Q: The target is a ricin B lectin domain-containing protein from Talaromyces, possibly a single domain of it: MSSVTTDDGRNTPTSSTVFDDPRGLEDYERPGLTNLGEPPSEGRTYIIRDSEAGLVLAVEEGVLNLLSQYTEDDGRIHWRCIRHHDGWYGFRNMGSGTLIGHNRQGQFVAQATNHADWEQFRVEHDPDGGYTLLVKRTDWFRFWLEPMVIDSNGQLVLAGARERGTVWKFIRVDNPI

The starting design is a 63-residue minibinder: MEEIVRKLFPNPRDYREFEAMMARLGAAGAREYFQDFLRRYGDPAYFENPEELRLLRELIAAL

Where do they meet?

A: The binder gathers hydrophobic side chains around the target's Trp140 and Phe141, in a loop flanked by Asp139 and Arg142. It also reaches the target's Asp117, Trp118 and Arg104. All structures and binding effects described here are computed, not measured.

Q: Leu56, in the binder's fourth helix, packs on the target's Trp140. What does phenylalanine in its place do?

A: Computed binding goes down. The variant has no reliable pose, so its contacts are unknown. A rigid, larger ring may not fit where leucine meets the tryptophan.

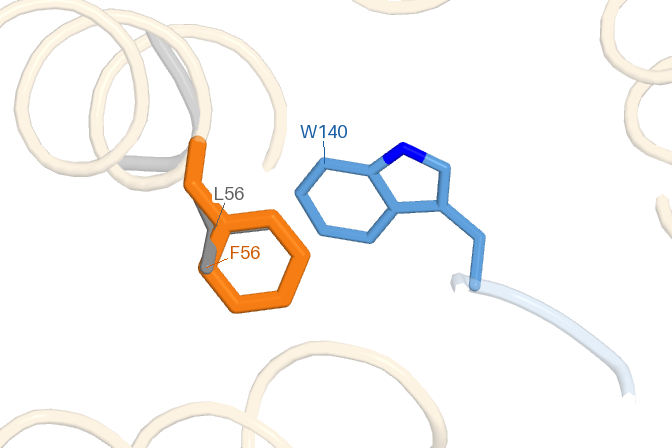
Phenylalanine in place of Leu56 near Trp140, with the old side chain gray, the new one orange and target residues blue, as in all the close-ups. Each close-up shows one of several predicted models, with close polar atoms joined by dashes; the discussion ignores those that don't recur across predictions.

Q: What about aspartate in place of Glu17, isoleucine in place of Phe37, methionine in place of Tyr41 and lysine in place of Glu48, together? On the target, Glu17 touches Phe141 and pairs with Arg142, Phe37 packs on Trp140, Tyr41 hydrogen-bonds to Asp117 and touches Trp118, and Glu48 grazes Gln105.

A: This variant is predicted to bind worse, and its placement is uncertain. Losing aromatic packing could be the cause, but no single mutation can be blamed.

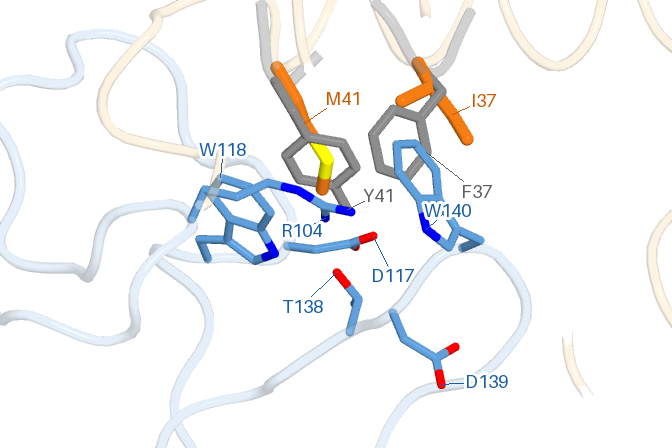
Methionine in place of Tyr41 and isoleucine in place of Phe37, overlaid on the starting pose near the target's Asp117, Trp118 and Trp140.

Q: Another variant has leucine in place of Phe9, threonine in place of Glu17, glutamate in place of Tyr46 and arginine in place of Glu48. Phe9 lies against the target's Trp140 and Phe141, and Tyr46 against Trp118. How does it fare?

A: Computed binding falls, with no dependable pose. Threonine cannot keep the salt bridge to the target's Arg142, and glutamate puts charge where a ring meets Trp118. Either might contribute.

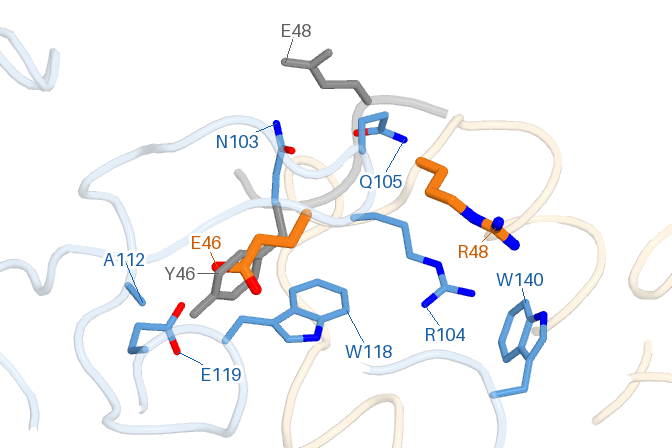
Glutamate in place of Tyr46 and arginine in place of Glu48, overlaid on the starting pose near the target's Arg104, Gln105 and Trp118.

Q: And alanine alone in place of Phe37, the third-helix residue on the target's Trp140?

A: It is predicted to bind worse. No trustworthy pose emerges, but a methyl group probably leaves bare much of the surface that the ring covers.

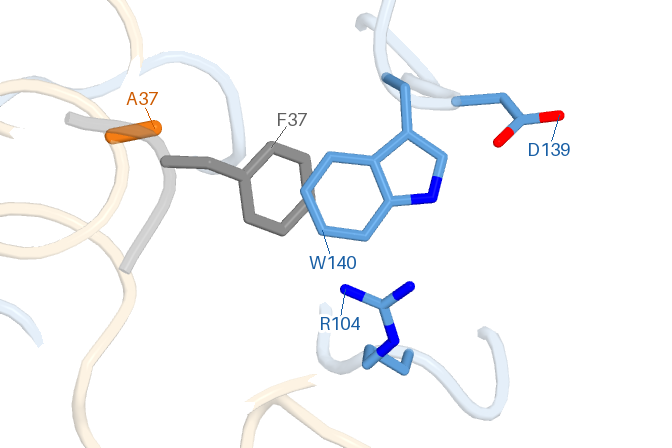
Alanine in place of Phe37, with the target's Arg104, Asp139 and Trp140.

Q: Tyr33, in the same helix, hydrogen-bonds to the backbone of the target's Trp140. What happens with leucine in its place?

A: Computed binding goes down and the pose is unresolved. Leucine has no hydroxyl, so losing that bond is a likely reason, though losing the ring may matter too.

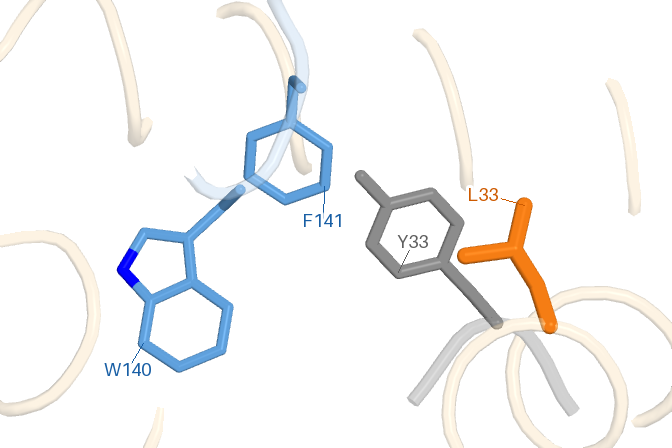
Leucine in place of Tyr33, beside the target's Trp140 and Phe141.

Q: What about proline in place of Glu48, the loop residue that brushes the target's Gln105?

A: Predicted binding is about the same. Proline packs on the target's Asn103 and Gln105, apparently to little benefit. The running best is still the starting design.

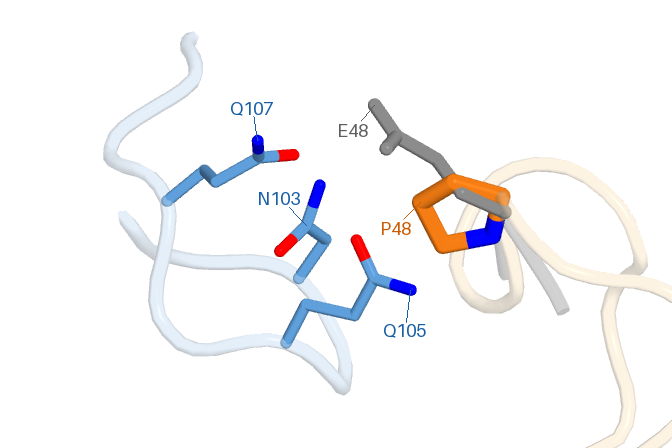
Proline in place of Glu48, with the target's Asn103, Gln105 and Gln107.

Q: Arg13, in the second helix, rests against the target's Arg142, positive charge beside positive charge. What does methionine in its place do?

A: Computed binding hardly moves, and the mutation is not kept. Methionine only skims Arg142, so any relief from repulsion may be offset by lost packing.

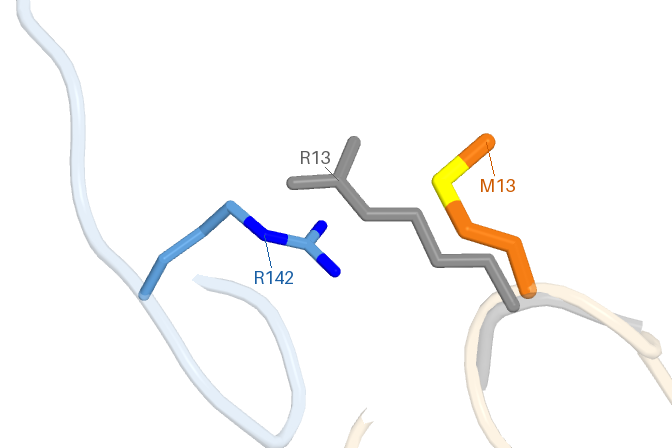
Methionine in place of Arg13, near the target's Arg142.

Q: Now take tryptophan in place of both Arg13 and Glu17, alanine in place of Tyr46 and tyrosine in place of Phe47. The old residues meet the target's Arg142, Phe141 and Trp118, with Phe47 just reaching Arg104.

A: The combination is predicted to bind worse and cannot be placed with confidence. It removes an acid beside the target's Arg142 and a ring beside Trp118, while adding bulk to the second helix. These effects cannot be separated.

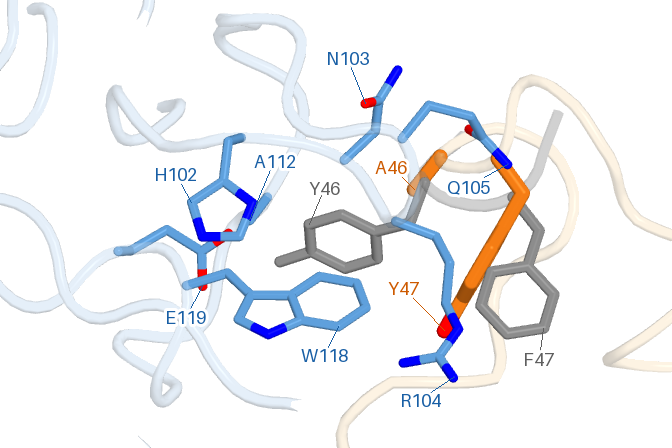
Alanine in place of Tyr46 and tyrosine in place of Phe47, overlaid on the starting pose near the target's Arg104 and Trp118.

Q: Phe18, in the second helix, packs on the target's Phe141. How does histidine in its place fare?

A: Computed binding drops, leaving no reliable pose. Histidine is smaller and more polar, which probably suits this hydrophobic contact less well.

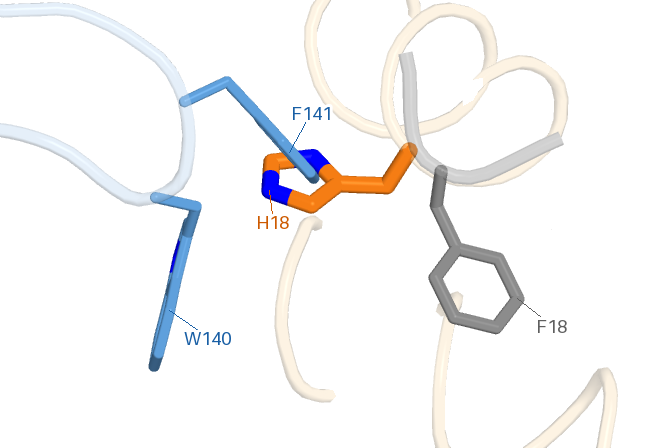
Histidine in place of Phe18, overlaid on the starting pose beside the target's Trp140 and Phe141.

Q: Pro44, in the loop after the third helix, has no steady contact with the target. What about tyrosine in its place?

A: The variant is predicted to bind better and becomes the running best. Tyr44 packs on the target's Ala116. Elsewhere, the binder's Tyr33 gains packing on Phe141, while its Arg13 stops packing on Arg142. The gain could come from the new contact or from freeing the loop of proline's constraint.

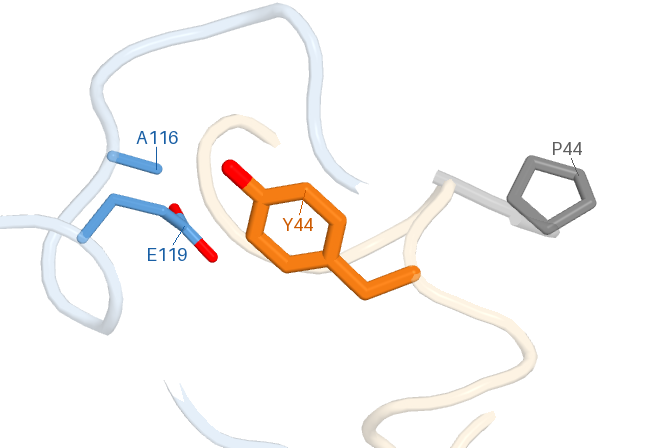
Tyrosine in place of Pro44, with the target's Ala116 and Glu119.

Q: On that design, what does aspartate in place of Phe37, against the target's Trp140, do?

A: Computed binding goes down sharply, with no credible pose. As with alanine, the ring is gone, and aspartate also brings negative charge to a hydrophobic contact near the target's Asp139, a likely extra cost.

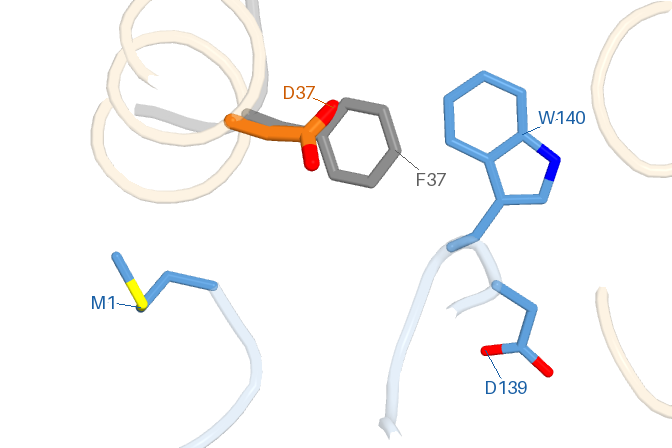
Aspartate in place of Phe37, overlaid on the earlier pose near the target's Asp139 and Trp140.

Q: Consider leucine in place of Glu17, serine in place of Phe34, phenylalanine in place of Tyr46 and histidine in place of Glu52. On the target, Glu17 pairs with Arg142, Phe34 packs on Phe141, Tyr46 here grazes Arg104, and Glu52 pairs with Arg104 and touches Trp140.

A: This variant is predicted to bind far worse, and its pose is uncertain. It gives up salt-bridging acids along with a ring on the target's Phe141, but each mutation's share is unknown.

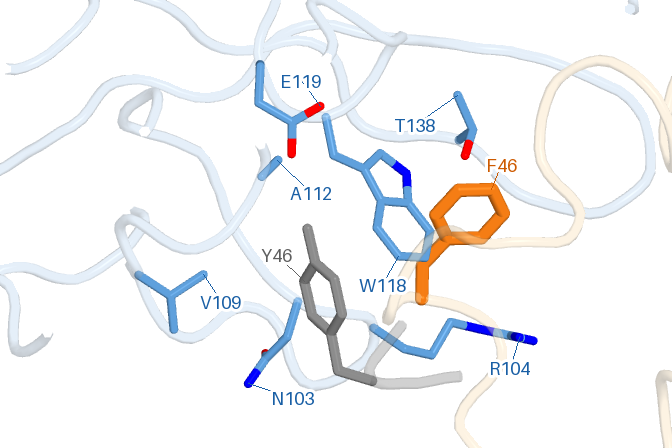
Phenylalanine in place of Tyr46, overlaid on the earlier pose near the target's Arg104, Trp118 and Thr138.

Q: What about asparagine in place of Tyr44, which packs on the target's Ala116?

A: Computed binding stays about level, and the running best keeps tyrosine. Asparagine makes no lasting target contact, and the binder's Tyr41 loses a hydrogen bond it has been making to the target's Thr138. Since both residues do similarly, the earlier gain may owe more to removing proline than to touching Ala116.

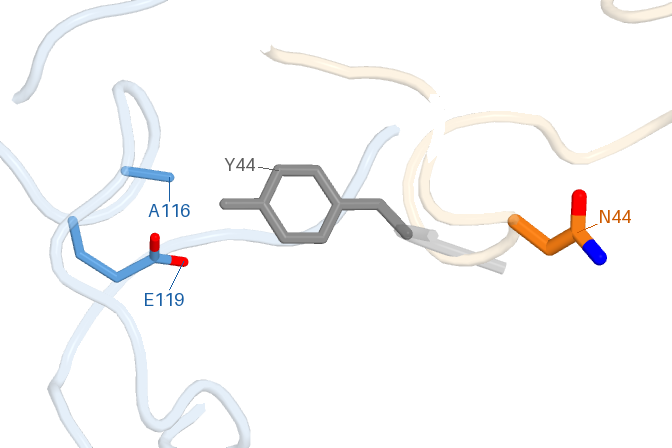
Asparagine in place of Tyr44, with the target's Ala116 and Glu119.

Q: And aspartate alone in place of Glu17, which packs on the target's Phe141 and forms a salt bridge with Arg142?

A: Computed binding goes up, making this the running best. Asp17 keeps the same contacts, so they do not explain the gain. Perhaps the shorter side chain gives up less freedom in forming the salt bridge.

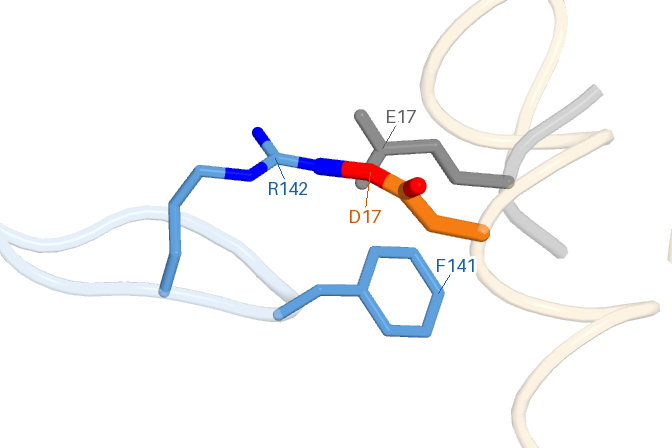
Aspartate in place of Glu17, beside the target's Phe141 and Arg142.

Q: Next come methionine in place of Tyr41, aspartate in place of Ala45, phenylalanine in place of Tyr46 and lysine in place of Glu48. On the target, Tyr41 hydrogen-bonds to Asp117 and Thr138 and packs on Asp117 and Trp118. Ala45 brushes Arg104, while Tyr46 touches Trp118 and bonds to Arg104 through its own backbone. Glu48 now packs on Arg104 and hydrogen-bonds to Gln105.

A: The variant is predicted to bind far better, and all four mutations enter the running best. Met41 packs on the target's Asp117, Trp118 and Thr138, and Phe46 on Trp118, Asp139 and Trp140. Asp45 lies against Arg104 and hydrogen-bonds to its backbone, while Lys48 only grazes it. The binder's Arg40 gains packing on Asp117 and its Tyr44 bonds to the backbone of Trp118, though its Glu52 loses the salt bridge to Arg104.

The loop seems to settle differently, with more hydrophobic packing, but no mutation can take sole credit. Met41, Lys48 and Asp17 also appear in the earlier variant with Ile37, which casts suspicion on that isoleucine, although the backgrounds differ.

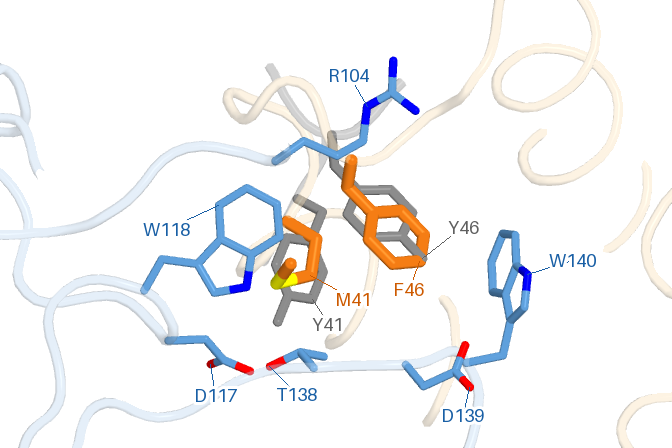
Phenylalanine in place of Tyr46 and methionine in place of Tyr41, with the target's Asp117, Trp118, Thr138 and Trp140.

Q: What does methionine in place of Phe9 do, in the loop that lies against the target's Trp140 and Phe141?

A: Computed binding rises, and the mutation is kept. Met9 packs on the same rings. The binder's Phe34 gains contact with Trp140, while Phe46 loses its packing on Asp139 and Glu52 its packing on Trp140. A flexible side chain may let the hydrophobic cluster fit more closely.

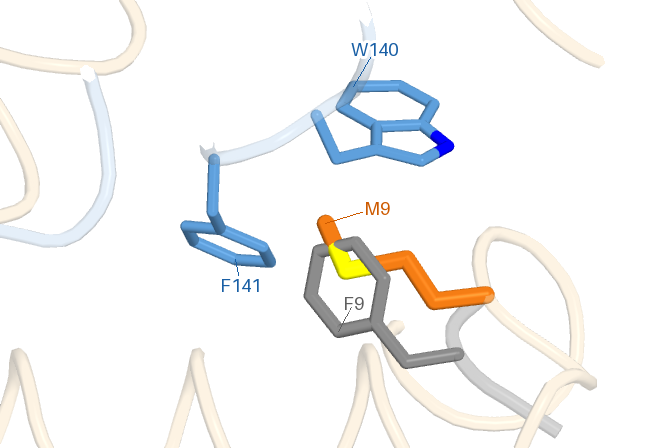
Methionine in place of Phe9, beside the target's Trp140 and Phe141.

Q: Which design is best overall?

A: That last one, with Met9, Asp17, Met41, Tyr44, Asp45, Phe46 and Lys48. It has a confidently modelled interface and is predicted to bind far better than the start.

Its sequence is: MEEIVRKLMPNPRDYRDFEAMMARLGAAGAREYFQDFLRRMGDYDFFKNPEELRLLRELIAAL

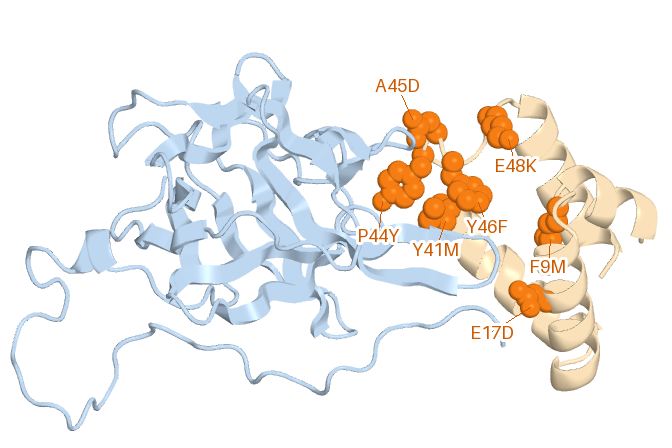
The final complex, with the target pale blue, the binder pale orange and the side chains that differ from the start as orange spheres.

Q: So what does this target want from a binder?

A: The predictions favor a hydrophobic pocket around the target's Trp140 and Phe141, built from the binder's Leu8, Met9, Phe18, Met21, Tyr33, Phe34, Phe37, Phe46, Phe47 and Leu56, with Tyr33 bonding to the target's backbone. They favor an acid at binder position 17, preferably aspartate, joining Asp14 against the target's Arg142, while the binder's Arg40 pairs with Asp117. Toward the target's Trp118 and Arg104, they favor a residue other than proline at 44, plus Met41, Asp45, Phe46 and Lys48 as a set. Binder positions 13 and 48 appear to tolerate change.

They disfavor a small or acidic residue at 37, histidine at 18, leucine at 33 and the extra bulk of phenylalanine at 56.